Mutating a minibinder against a dienelactone hydrolase domain-containing protein

The starting design is a 63-residue minibinder with two main helices and a loop at each end. The prediction cannot settle on where it sits on the target, a dienelactone hydrolase domain-containing protein from Actinomycetes, so there is no reliable interface to describe yet. All structures and changes in binding here are computed rather than measured.

Target sequence: MGGTIEAAEVHHHGHGPANRRRRVVRTSAPLLVRHPAGRVRGAVLVLHGAAGLDEPVENCCRTLASCGYVTVAPLFYYETGGHTFGPDKADAAFAALALSDLEADLAGALDYLGARLGMPRHRVAAAGFGAAAHLAELAAVDLAAALGPEPPPWPGAPEFDPHAPDRLVLPAGPSASDDLVRFLDAASSP

Starting binder: MSEFFGTEAGKEFKKRFQEKKKKLFKERPDLSDQQQRFFLRKIFFKLRREMGLAVYLSSFSKT

Here is the predicted structure of the unmutated complex.
Amino acid sequence: MGGTIEAAEVHHHGHGPANRRRRVVRTSAPLLVRHPAGRVRGAVLVLHGAAGLDEPVENCCRTLASCGYVTVAPLFYYETGGHTFGPDKADAAFAALALSDLEADLAGALDYLGARLGMPRHRVAAAGFGAAAHLAELAAVDLAAALGPEPPPWPGAPEFDPHAPDRLVLPAGPSASDDLVRFLDAASSP
Amino acid sequence: MSEFFGTEAGKEFKKRFQEKKKKLFKERPDLSDQQQRFFLRKIFFKLRREMGLAVYLSSFSKT
């Protein structure tokens, strides 16, 4: 399958004050970006869950890219130098992520999509694994999907509503990525 | 297996990143959480560049 993969460094804007003093630097997670080889049909913000950027998440990115979708996956765990946690540590690791940091990570990813890739909001969908489904709601995009395990409650985060329009719930399974592609294709028909 | 992080290069990256993180926190226990995030992000991309791993630098800060 063609295309390229890269890690993108995103600096949050933090305009200096009117008096030109340098701002406290705000940062967001690096982005794992996969570009399709051919024509780009849209983009998907792929949000890993508690296990991290594991094989199901990477497979989702590969499948979407093979079908013409640019994928942008923030590396929420980058501060460990790694990308995954096993089942005995995953929930605690995800719970340790500060919601304000995750909001910044989403903003950085959306700014990258808009400013660098020229992706207007209506061409961006979000797909969140497990608890990250609630982060898909924070992205404020039209189309969102929850993949994998049912998202546990997350106090303070918007709740993913599986019954709202333009929402899709896909339990874990071998067809989940293909079903996501069908959902995106139907929504983006000319 | 992660095609980005699960490679031999990715495993070596993680090892070196952890060494640099440990050194940073040993030398700078005074850092705030925001400062820690800033330096760890810099270490992340610097190490990737040093190892010849894929990097795309994007900045949204305007001065």

Each step mutates the baseline, meaning the best binder so far, and is compared with it.

1. R37Q comes out behind in the prediction. It replaces a positively charged arginine in the binder's second helix with a shorter, neutral glutamine. Neither version has a trustworthy placement on the target, so contacts cannot explain the difference. The starting design remains the baseline.

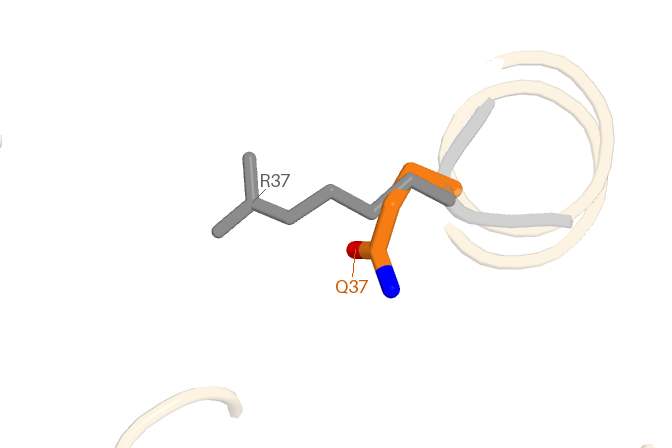
R37Q with the old binder overlaid on the new pose, old side chain in gray and new in orange; target residues would be blue, but none is close enough to draw. Each close-up shows one of several predicted models, with close polar atoms joined by dashes; the text follows the consensus of the predictions, so the two can differ.

2. F38D/L57E is superior by the score and becomes the baseline. Two hydrophobic side chains turn acidic, and the binder now has a pose that can be read. D38, in the second helix, grazes target H12, H15, V25 and T27, while E57, in the C-terminal loop, just reaches target R116. Carboxylates could suit these histidines and the arginine, but the contacts are faint, and neither mutation can be credited alone.

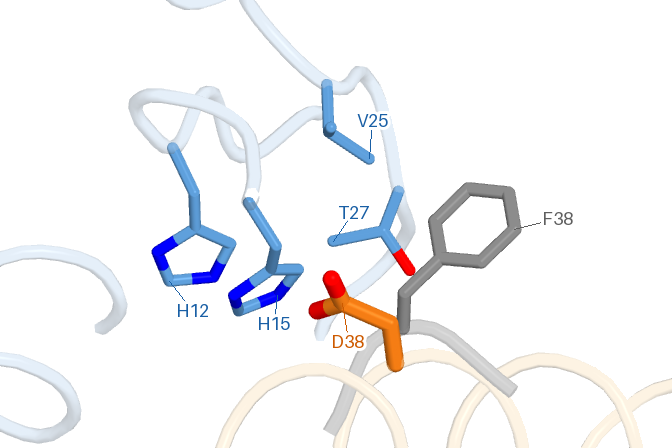
The F38D site with target H12, H15, V25 and T27.

3. Q35S is predicted to be neutral. Q35, in the binder's second helix, lies against target H15 and makes a backbone hydrogen bond with it, whereas the smaller serine has no lasting contact. That interaction seems to contribute little. With nothing gained, the baseline keeps Q35.

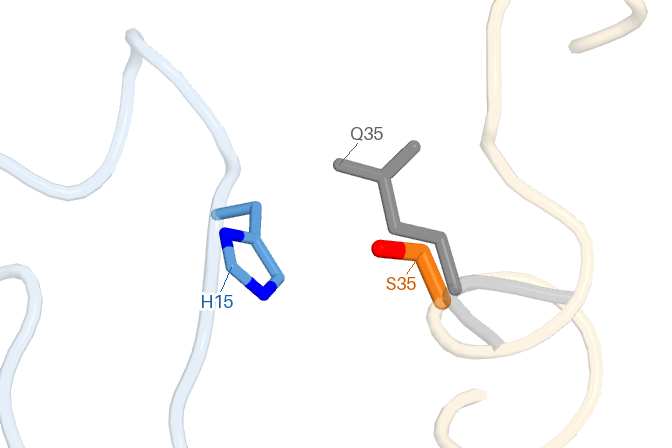
Q35S beside target H15.

4. For F44Q, the predicted effect is strongly negative. Binder F44 extends from the second helix onto target P30 and Y78, and with glutamine there the pose becomes uncertain. Proline and tyrosine rings offer good surfaces for an aromatic partner, which a flexible polar amide probably covers poorly. F44 stays.

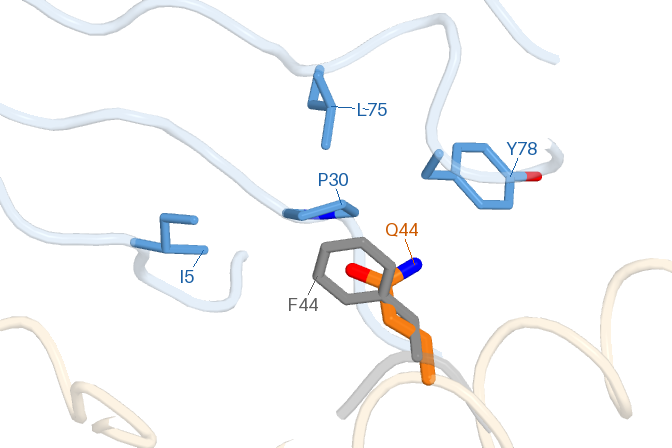
F44Q overlaid on the earlier pose, with target I5, P30, L75 and Y78.

5. F4R/R41A falls far behind in the prediction. In the baseline, F4 in the binder's N-terminal loop rests on target G3, T4, I5 and L32. Binder R41, in the second helix, lies along target T27 and Y78, hydrogen bonds to Y78 and the S28 backbone, and forms a salt bridge with D105. The variant has no dependable pose. Putting a charge on a largely nonpolar patch and stripping away a polar network could each be costly, but this step cannot separate them. Both mutations are dropped.

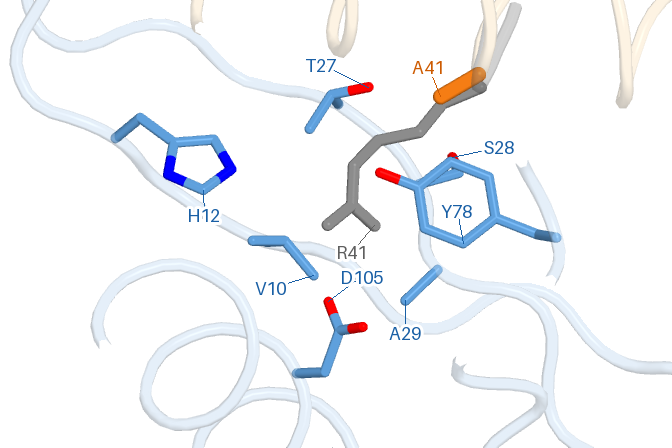
R41A overlaid on the earlier pose, with target T27, S28, Y78, D105 and their neighbors.

6. R37Q, now on the F38D/L57E background, is far inferior by the score. This time the baseline offers an explanation: binder R37 lies against target E79 and D101 and forms a salt bridge with D101. Glutamine can hydrogen bond but cannot pair charges with these acids, which may be why the binder no longer settles into place. The arginine is retained.

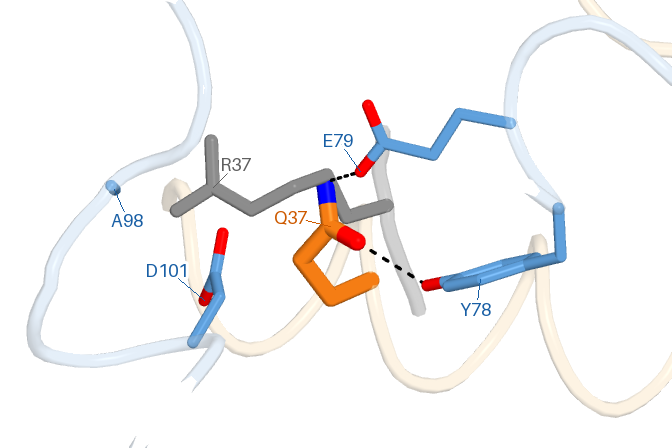
R37Q near target Y78, E79, A98 and D101.

7. R37E is predicted to be strongly deleterious. It removes the same salt bridge and would put a negative charge beside target E79 and D101, and again no reliable pose emerges. Repulsion is plausible, but neutral glutamine also fares badly, so loss of the arginine is the simpler shared explanation. The baseline is unchanged.

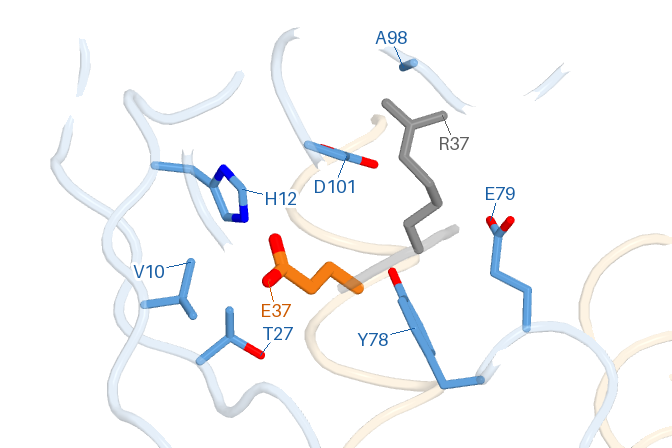
R37E overlaid on the earlier pose, with target residues including Y78, E79 and D101.

8. The predicted effect of R41W is negative. Tryptophan offers plenty of surface for target T27 and Y78, but it lacks arginine's charge, flexibility and multiple hydrogen-bond donors. The variant's placement is uncertain, which suggests that bulk alone cannot replace the polar contacts of binder R41. It is not carried forward.

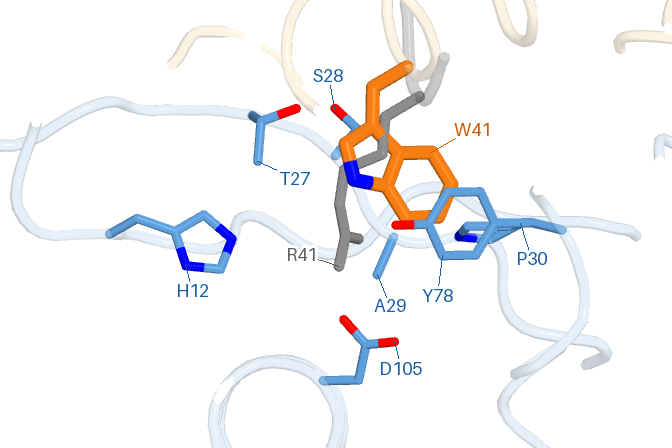
R41W overlaid on the earlier pose, with target residues including T27, S28, Y78 and D105.

9. With A54R, the binder comes out far behind in the prediction. A54, in its C-terminal loop, only brushes target I5, yet the arginine variant has no well-defined pose. So light a contact does not explain so large a loss. A long, charged side chain might disturb how the loop lies, but that is a guess. Alanine stays.

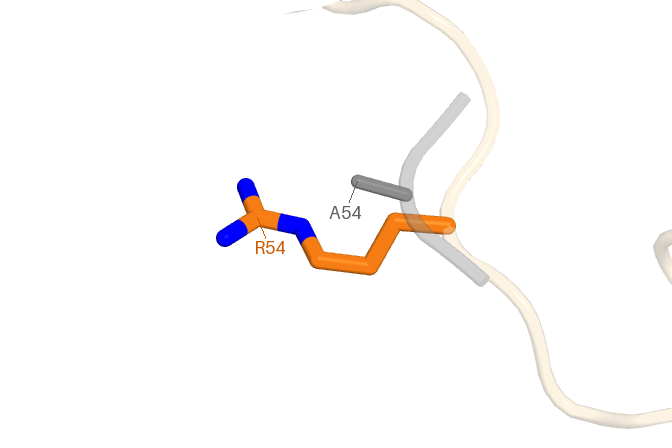
A54R overlaid on the earlier pose, with no target residue near enough to draw.

10. F4Y is inferior by the score. Of the contacts binder F4 makes with target G3, T4, I5 and L32, tyrosine keeps only I5, perhaps because its hydroxyl fits the patch poorly. The whole pose also moves. Binder K14 reaches target G82, binder R37 gains a backbone hydrogen bond to target Y78, and binder D38 hydrogen bonds to target T27. Meanwhile, binder Q34 leaves target H12, and binder R41 loses its hydrogen bond to target Y78 and its salt bridge with D105. The baseline keeps F4.

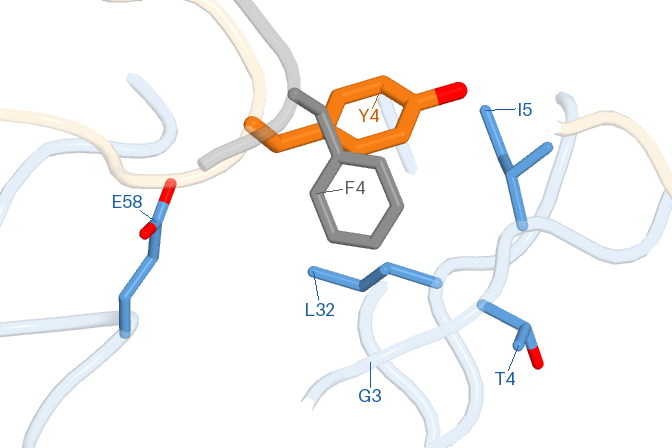
F4Y with target G3, T4, I5, L32 and E58.

11. F17L/F45Y has a large negative predicted effect. F17, in the binder's first helix, covers target E79, T80 and G81, while F45, in the second, lies across target E6, A7, S28, A29 and P30. The variant cannot be placed with confidence. Leucine gives up a flat ring, and tyrosine adds a hydroxyl that needs room and a partner, so either could be responsible. Both phenylalanines remain.

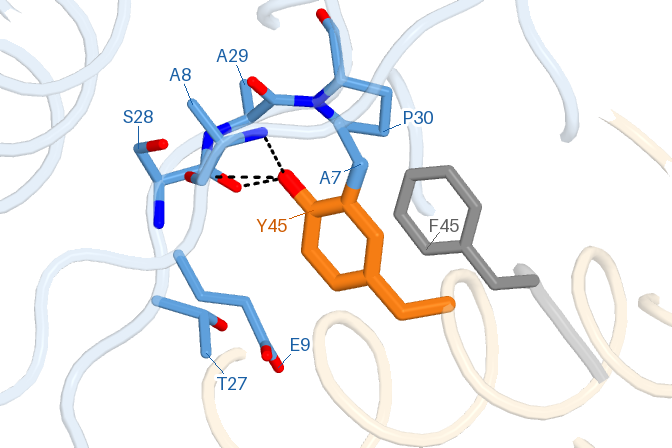
The F45Y site with the target stretches A7 to E9 and T27 to P30.

12. F17Y/R37D is predicted to be highly deleterious. The ring that covers target E79 to G81 gains a hydroxyl, the arginine paired with target D101 becomes an acid, and the pose is no longer reliable. Given the other results at binder position 37, R37D could account for the loss, so little can be concluded about F17Y. Neither is kept.

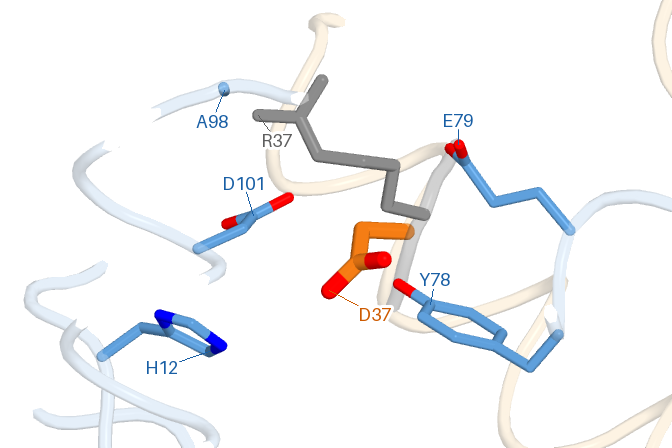
R37D overlaid on the earlier pose, with target H12, Y78, E79, A98 and D101.

13. F4Y/F5Y lands behind the baseline in the prediction. Binder Y4 touches target I5 and H83, giving up G3, T4 and L32. At binder position 5, the ring moves from target I5 and L75 to the more polar D54 and H83. The added hydroxyls may draw this loop away from its hydrophobic partners, although F4Y already loses ground alone and the share due to F5Y is unclear. The pair is discarded.

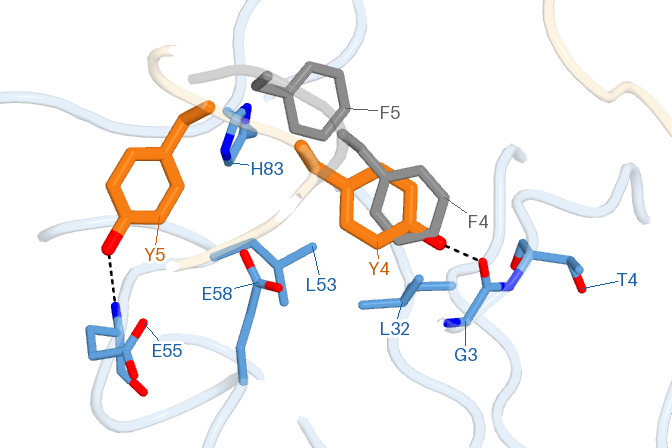
F4Y/F5Y with target residues including G3, T4, L32, L53 and H83.

14. G10D is far superior by the score and becomes the baseline. Neither glycine nor aspartate at this position in the binder's first helix makes a persistent target contact at this stage. The pose shifts: binder K14 meets target G82, and binder R37 gains contact with target T27 and a backbone hydrogen bond to Y78. Binder Q34 leaves target H12, and binder R41 loses its hydrogen bond to target Y78 and its salt bridge with D105. Much the same rearrangement accompanies the opposite outcome in step 10, so these contacts do not explain the gain. Replacing a flexible glycine may instead steady the helix.

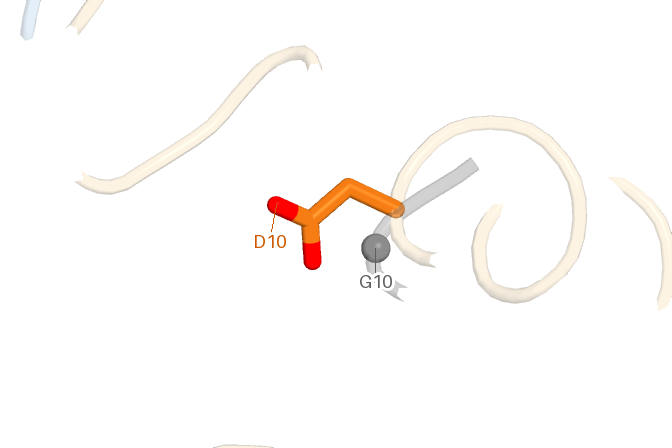
G10D, with no target residue close enough to be drawn.

15. Y56M is predicted to be beneficial and is carried forward. Y56, in the binder's C-terminal loop, lies against target E6 and shares a backbone-to-backbone hydrogen bond with I5. Methionine instead settles against target P30 and L75, as the pose adjusts and binder F45 loses contact with target E6. A flexible, nonpolar side chain probably suits that hydrophobic surface well enough to outweigh the lost contacts.

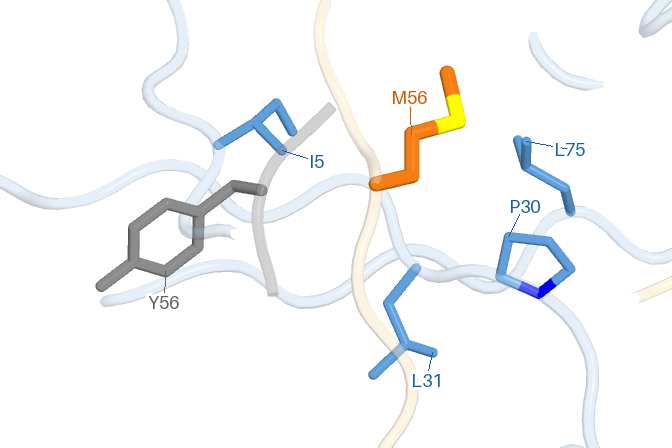
Y56M with the old binder overlaid on the new pose, showing target I5, P30, L31 and L75.

16. S59P comes out well behind in the prediction, by a large margin. Binder S59, also in the C-terminal loop, rests on target Y112. With proline, the pose moves and this position has no stable contact. Proline restricts the backbone and removes its NH, which may prevent the loop from following the target surface. Serine is retained.

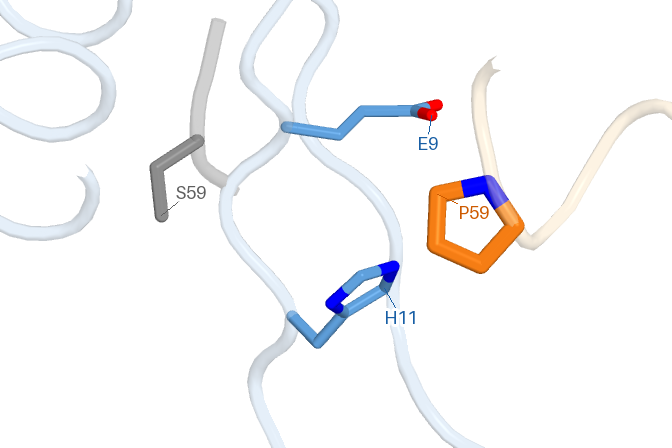
S59P with the old binder overlaid on the new pose, showing target E9 and H11.

The best design is the one from step 15, carrying G10D/F38D/Y56M/L57E. It is far superior to the start by the score, and its interface is predicted with confidence.

Final binder: MSEFFGTEADKEFKKRFQEKKKKLFKERPDLSDQQQRDFLRKIFFKLRREMGLAVMESSFSKT

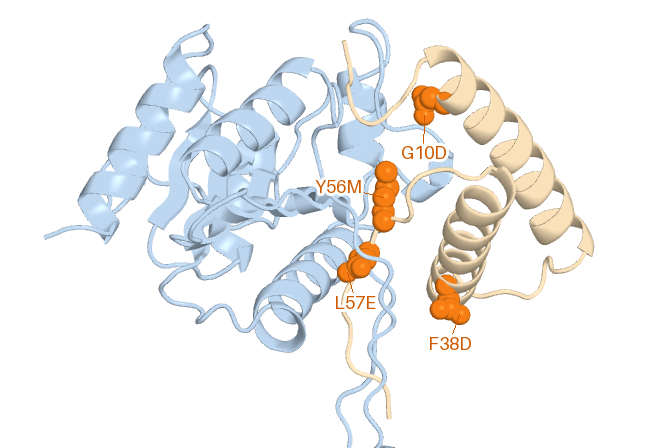
The final complex, with the target in pale blue, the binder in pale orange and side chains that differ from the start as orange spheres.

The predictions favor a binder that combines positive charge against the target's acidic patch with nonpolar side chains on the neighboring surfaces. Arginine at binder position 37 has the clearest support, and in the final model it forms salt bridges with target E79, D101 and D105. Position 41 also prefers arginine among the residues tried, lying along target T27 and Y78 and hydrogen bonding to the S28 backbone.

For packing, the predictions favor binder F44 on target P30, L75 and Y78, a flexible hydrophobic M56 on target P30 and L75, and F4 on target I5 and L32. Binder F5 on target L75 and H83, F17 on target E79 to G81, and F45 on target P30 also look worth keeping, though they were only changed in pairs.

The predictions also favor aspartate over glycine at binder position 10, which touches target H83 in the final model, and the acidic pair D38 and E57. Binder D38 hydrogen bonds to target T27. Binder E57 makes a backbone hydrogen bond with target L31 but sits near the like-charged E6, so its charge is not clearly an asset. Position 35 tolerates serine. The changes predicted to hurt are neutral or acidic replacements at binder position 37, tryptophan at 41, polar glutamine at 44, tyrosine at 4, and arginine at 54 or proline at 59 in the C-terminal loop.